# Substitutions in a nanobody against an Erwiniaceae FxLYD domain-containing protein

Target, an FxLYD domain-containing protein from Erwiniaceae (possibly one domain of it): MKKIFTGVMLGLIVASTGAYADVNNPHAKVTDLHTAKDSNGISYVDGLVQNTSDHVLTMMAVKVNLLKNGVVVADTIGMAQNIQPEQSWKLHAAYPDTDKPDTFQVTEVMTLPH

Starting nanobody, numbered sequentially along the chain: QVQLVESGGGLVQAGGSLRLSCAASERNFIIKAMGWFRQAPGKEREFVAAIKLSDGSTDYADSVKGRFTISRDNNKNTISLQMNSLKPEDTAVYYCAATYVDSTGKLEELYQHWGQGTQVTVSS

All structures and binding outcomes described here were predicted by computation, not measured.

Round 1. Scoring Tyr100→Ile with Val101→Trp, both in the binder's CDR3, suggested far poorer binding than the starting design, which remained the parent. Tyr100 had rested against the target's Thr76 and Pro96, and Val101 against its Ile77 and Met79. The variant could not be placed reliably on the target. Losing a broad ring and crowding its neighbouring site were both plausible causes, but the paired substitutions could not be judged separately.

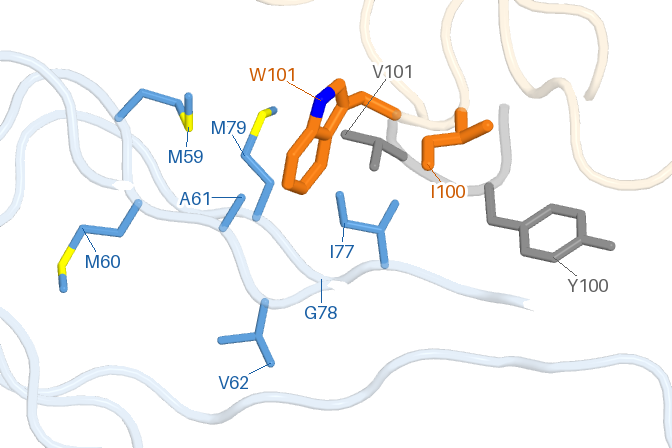
Tyr100→Ile and Val101→Trp near target residues including Ile77, Gly78 and Met79, with old side chains gray, new ones orange and the target's residues blue. In every panel, a dashed line is a polar contact in that particular model; the description keeps to bonds found in a majority of the models.

Round 2. Against the target, Tyr100→Ser with Leu110→Pro made for a much worse predicted binder, and no dependable pose emerged. In the parent, these CDR3 residues had touched the target's Thr76 and Pro96, and its Met79, respectively. Serine offers little surface in place of a ring, while proline restricts the backbone and removes a hydrogen-bond donor. Either could have unsettled the loop.

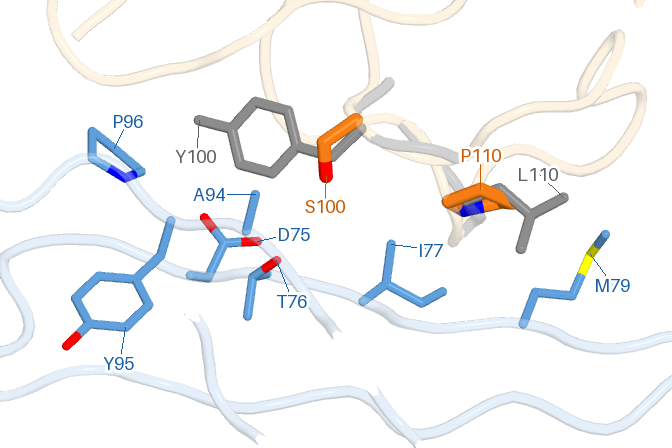
Tyr100→Ser and Leu110→Pro, overlaid on the earlier design's pose, near the target's Thr76, Met79 and Pro96.

Round 3. Carrying Gly105→Phe in CDR3, the nanobody was probably a stronger binder than the parent. Glycine had made no lasting contact, whereas the phenyl ring lay against the target's Met59, Met79, Gln81 and Leu112. The binder's Leu110 also picked up the target's Ile77. Flexible methionine side chains fit well around aromatic rings, so the gain likely came from covering an unused, largely nonpolar patch. This variant became the parent.

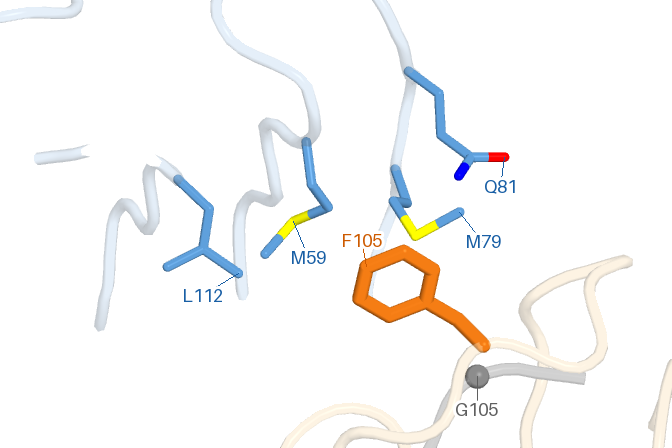
Gly105→Phe with the target's Met59, Met79, Gln81 and Leu112.

Round 4. Scoring Lys106→Tyr with Leu110→Val, both in CDR3, suggested better binding, and both were carried forward. Lys106 had held no steady contact, and tyrosine only grazed the target's Leu112. Valine kept leucine's contacts with the target's Ile77 and Met79. Elsewhere, the binder's Ser103 gained a hydrogen bond to the target's Gln81 and its Thr104 settled against Met79, while its Phe105 and Gln112 let go of the target's Met59 and Ile77, respectively. The benefit may have come from this resettling of the loop, and neither substitution could be credited alone.

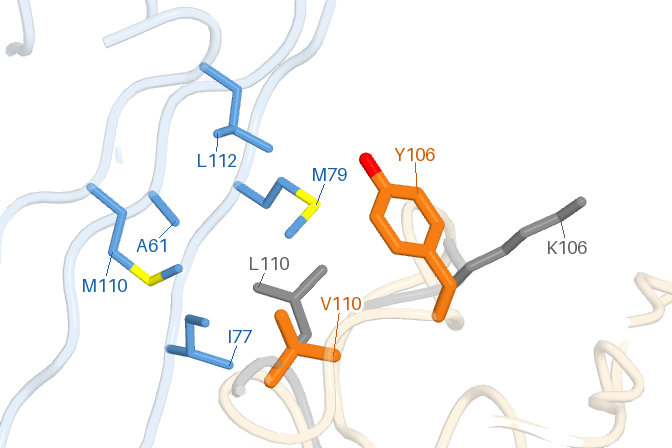
Lys106→Tyr and Leu110→Val near the target's Ile77, Met79 and Leu112.

Round 5. Against the target, Tyr100→Asn made for a far worse binder in the prediction. Asparagine traded the ring's packing on the target's Thr76 and Pro96 for hydrogen bonds to Thr76 and the backbone of Ile77. The pose shifted: the binder's Asn28, Phe29 and Leu107 found new contacts, while its Thr104, Val110 and Gln112 lost theirs with the target's Met79, Ile77 and Asp75. Hydrogen bonds must repay the cost of displacing water, and these apparently could not replace the ring.

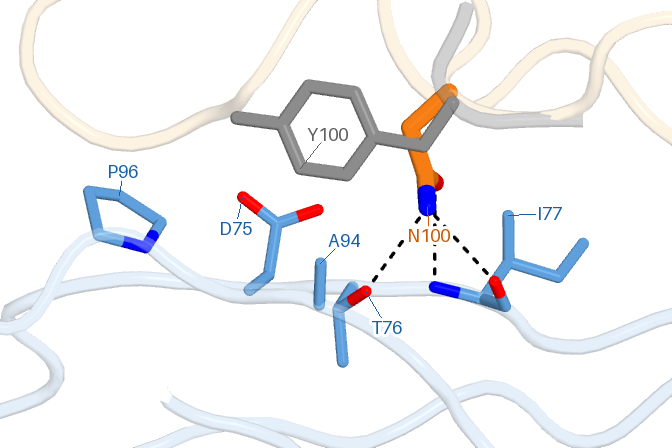
Tyr100→Asn near the target's Thr76, Ile77 and Pro96.

Round 6. Carrying Tyr106→Arg, the nanobody was probably a far weaker binder than the parent. Tyrosine had only brushed the target's Leu112, and arginine made no consistent contact, a difference too small to explain the outcome. The binder's Phe105 gained the target's Met59 and Met79, but its Ser103, Thr104 and Gln112 lost their links to the target's Gln81, Met79 and Asp75. Tyr106 may therefore have mattered through the shape of the loop.

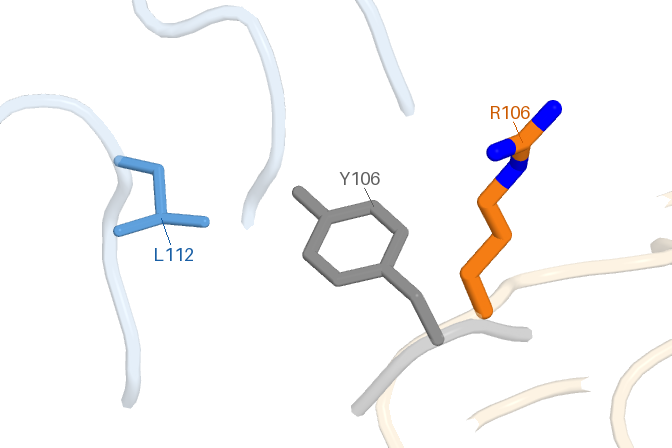
Tyr106→Arg with the target's Leu112.

Round 7. Scoring Ile30→Val in CDR1 suggested poorer binding. Isoleucine had reached the target's Ala94, Tyr95 and Pro96, where a strand gives way to a loop. Valine, one carbon smaller, kept the first two but missed Pro96. Nonpolar character alone seemed insufficient here without the reach to cover the whole site.

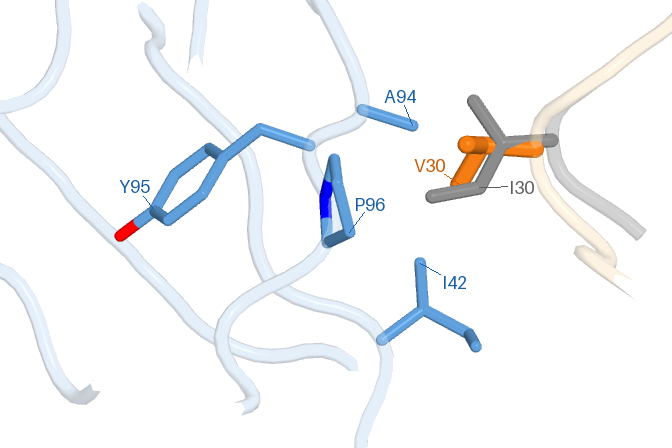
Ile30→Val with the target's Ala94, Tyr95 and Pro96.

Round 8. Against the target, Ser103→Tyr in CDR3 made for a worse predicted binder. Serine had hydrogen-bonded to the target's Gln81. Tyrosine instead bonded to the backbone of the target's Met79 and Ala80 and lay against Met79 and Gln81, but the binder's Val101 lost the target's Ile77. The larger side chain may have won its contacts by displacing a well-seated neighbour.

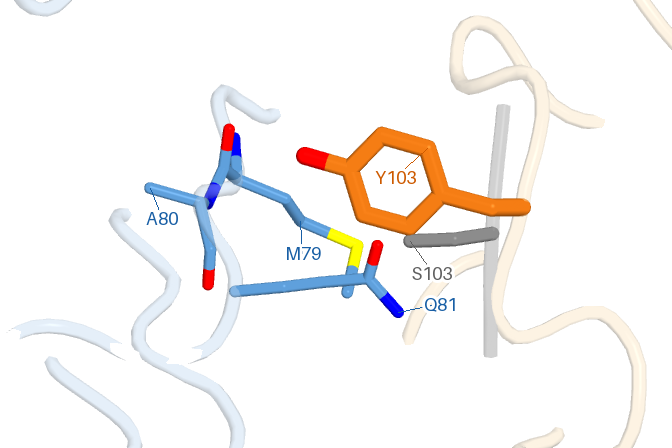
Ser103→Tyr with the target's Met79, Ala80 and Gln81.

Round 9. Carrying Thr104→Val in CDR3, the nanobody probably bound about as well as the parent, which was retained. Valine has nearly the shape of threonine, with a methyl group in place of the hydroxyl. It kept the contact with the target's Met79 and added Met59. The hydroxyl thus appeared dispensable, and the extra contact too modest to matter.

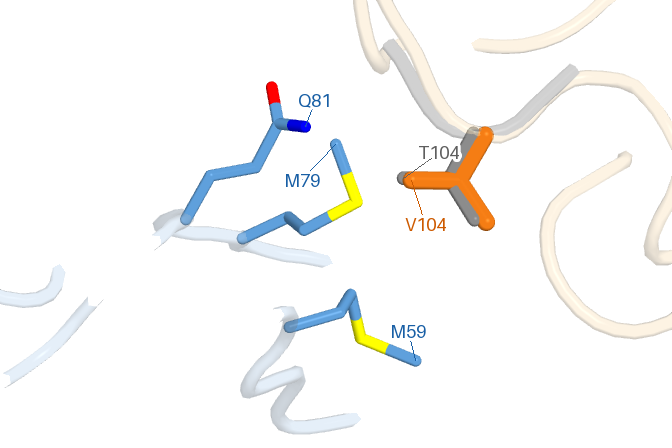
Thr104→Val with the target's Met59, Met79 and Gln81.

Round 10. Scoring Tyr100→His with Leu107→Ile, both in CDR3, suggested much poorer binding. Histidine touched and hydrogen-bonded to the target's Thr76 but lacked tyrosine's contact with Pro96. Leu107 had skimmed the target's Met59, Met110 and Leu112, whereas isoleucine packed against Leu112 alone. New contacts from the binder's Thr104 to the target's Gln81, and from its Gln112 to Ile77, did not compensate. Losing Pro96 echoed rounds 5 and 7, although Ile107 may have shared responsibility.

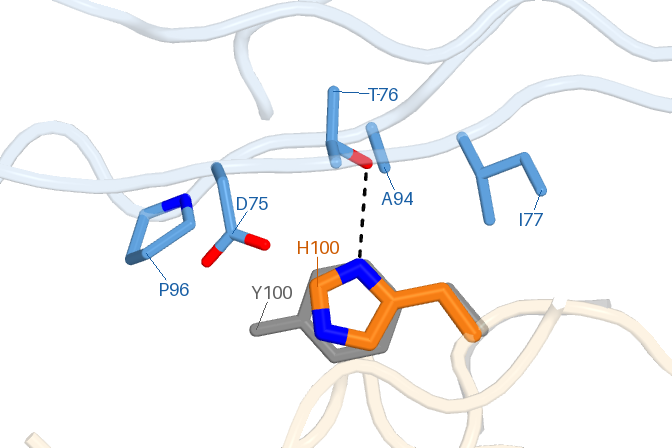
Tyr100→His near the target's Thr76, Ile77 and Pro96.

Round 11. Against the target, Ile30→Lys made for a far worse binder by computation. Isoleucine had nestled against the target's Ala94, Tyr95 and Pro96, but with lysine the complex had no trustworthy pose. A charged, flexible side chain was presumably a poor match for this largely nonpolar site.

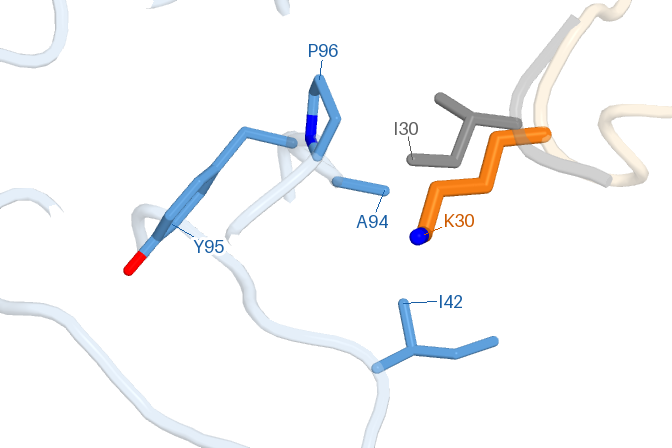
Ile30→Lys, overlaid on the earlier design's pose, near the target's Ala94, Tyr95 and Pro96.

Round 12. Carrying Val101→Pro and Tyr106→Asp, the nanobody was probably a weaker binder than the parent. Proline preserved valine's contacts with the target's Ile77 and Met79, while aspartate lost the light touch on its Leu112. The binder's Phe105 gained the target's Met59 and Leu112, its Gln112 exchanged the target's Asp75 for Ile77, and its Thr104 left Met79. This partly resembled round 6, which also put a charge at position 106, but proline's backbone constraint could equally have contributed.

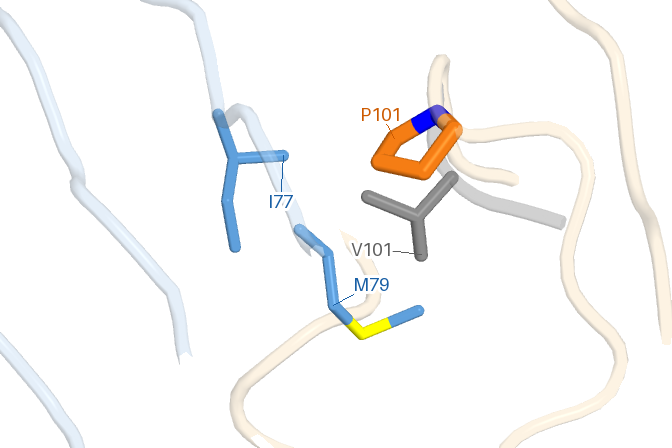
Val101→Pro with the target's Ile77 and Met79.

Round 13. Scoring Ile30→Ser with Val101→Phe suggested far poorer binding, and the pose became uncertain. The original residues had covered the target's Ala94 to Pro96, and its Ile77 and Met79, respectively. Serine is small and polar for the first site, and phenylalanine may have been too bulky for the second. Since other substitutions at position 30 had been unfavourable alone, this round said little about position 101.

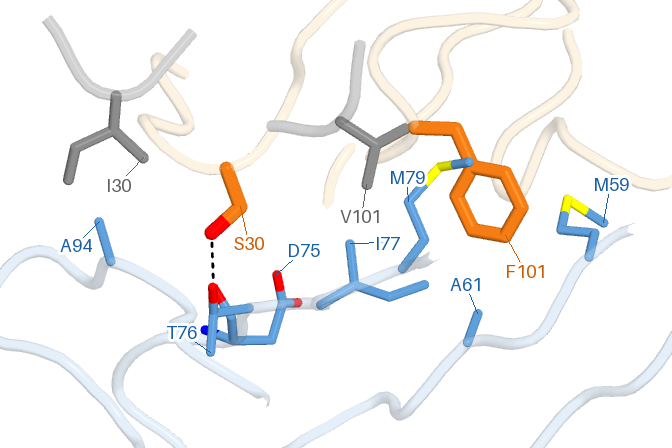
Ile30→Ser and Val101→Phe near the target's Ile77, Met79 and Ala94.

Round 14. Against the target, Tyr100→Thr with Ser103→Ile made for a worse predicted binder. Threonine made only glancing contact with the target's Thr76 and Ile77 and missed Pro96. Isoleucine replaced serine's hydrogen bond to the target's Gln81 with packing on Met79 and Gln81. The binder's Phe105 and Leu107 gained contacts, while its Thr104, Val110 and Gln112 lost the same ones as in round 5. That resemblance pointed toward the missing ring, without isolating it as the cause.

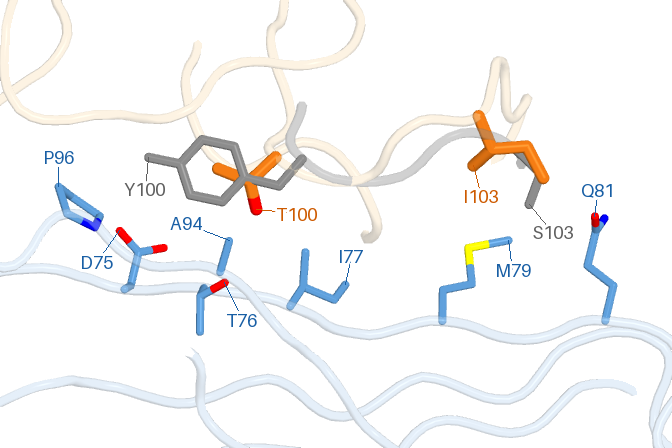
Tyr100→Thr and Ser103→Ile near the target's Thr76, Ile77, Met79, Gln81 and Pro96.

Round 15. Carrying Thr104→Trp, the nanobody was probably a stronger binder than the parent, and the substitution was kept. Threonine had packed only against the target's Met79. Tryptophan spread across the target's Thr58, Met59, Met79 and Leu112 and hydrogen-bonded to Gln81. Its indole combines a wide nonpolar face with a donor nitrogen, which likely suited this patch and its polar edge. Valine, in round 9, had been nonpolar too, but offered neither the breadth nor the donor.

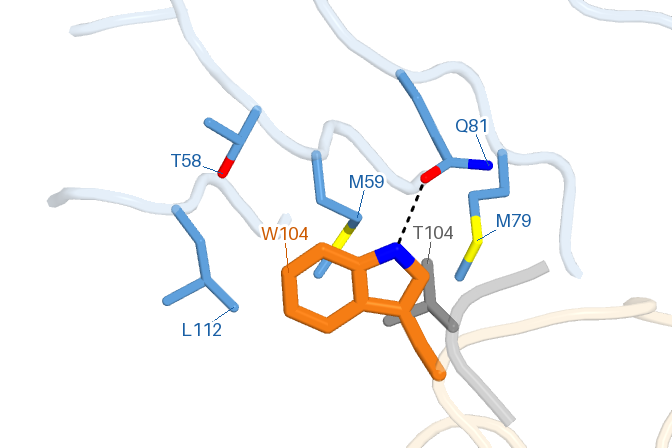
Thr104→Trp with the target's Thr58, Met59, Met79, Gln81 and Leu112.

Round 16. Scoring Phe29→Val in CDR1 suggested essentially unchanged binding, and the parent was retained. Phenylalanine had leaned on the target's Ile42, which valine scarcely reached. That contact apparently contributed little, in contrast to those of the binder's neighbouring Ile30.

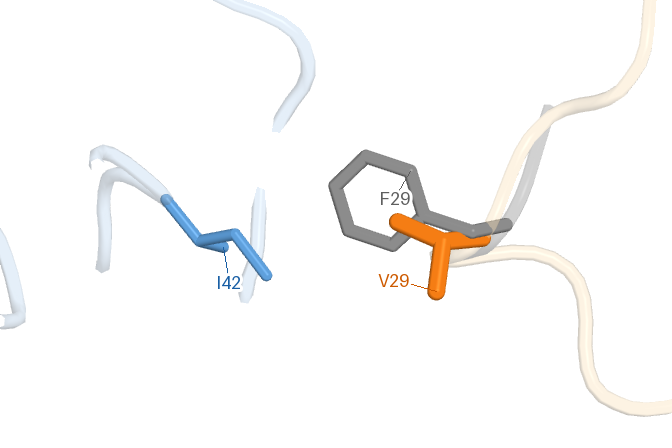
Phe29→Val with the target's Ile42.

The best design came from round 15 and carried Thr104→Trp, Gly105→Phe, Lys106→Tyr and Leu110→Val. It was predicted to bind far better than the starting nanobody, with a confidently modelled interface.

Final design: QVQLVESGGGLVQAGGSLRLSCAASERNFIIKAMGWFRQAPGKEREFVAAIKLSDGSTDYADSVKGRFTISRDNNKNTISLQMNSLKPEDTAVYYCAATYVDSWFYLEEVYQHWGQGTQVTVSS

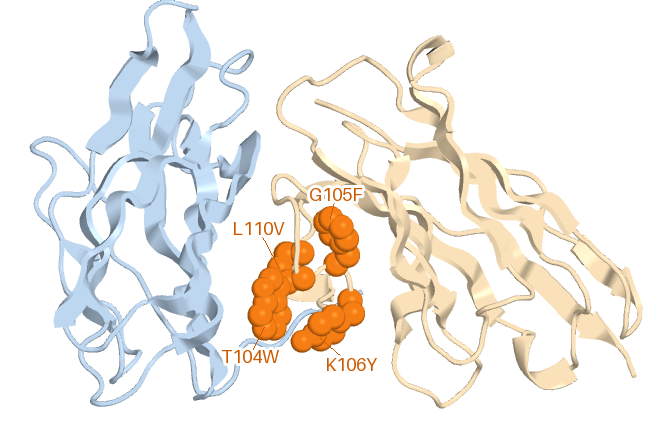
The whole final complex, with the target pale blue, the binder pale orange and side chains that differ from the start as orange spheres.

Against this target, the predictions favoured a binder that covered two largely nonpolar areas. At the first, isoleucine at binder position 30 and tyrosine at 100 both reached the target's Pro96, with Ile30 also covering Ala94 and Tyr95, and Tyr100 covering Thr76. At the second, on the target's strands, tryptophan at binder position 104 spanned Met59, Met79 and Leu112 and bonded to Gln81. The binder's compact Val101 and Val110 met the target's Ile77, and its small, polar Ser103 also bonded to Gln81. Phenylalanine at binder position 105 and tyrosine at 106 were favoured too, although neither was among the final design's steady contacts.

The binder's Glu109, with a backbone hydrogen bond to the target's Lys63 and packing on its Met110, was never varied. Nor was the binder's Gln112, which lay against the target's Asp75. Binder position 29 tolerated a smaller residue. The predictions argued against shortening or charging position 30, replacing Tyr100, enlarging position 103 and putting arginine at 106. Aromatics at 101 and prolines at 101 or 110 also fared poorly, though only in paired substitutions. Extra hydrogen bonds or contacts were no guarantee of a predicted gain when established packing was lost.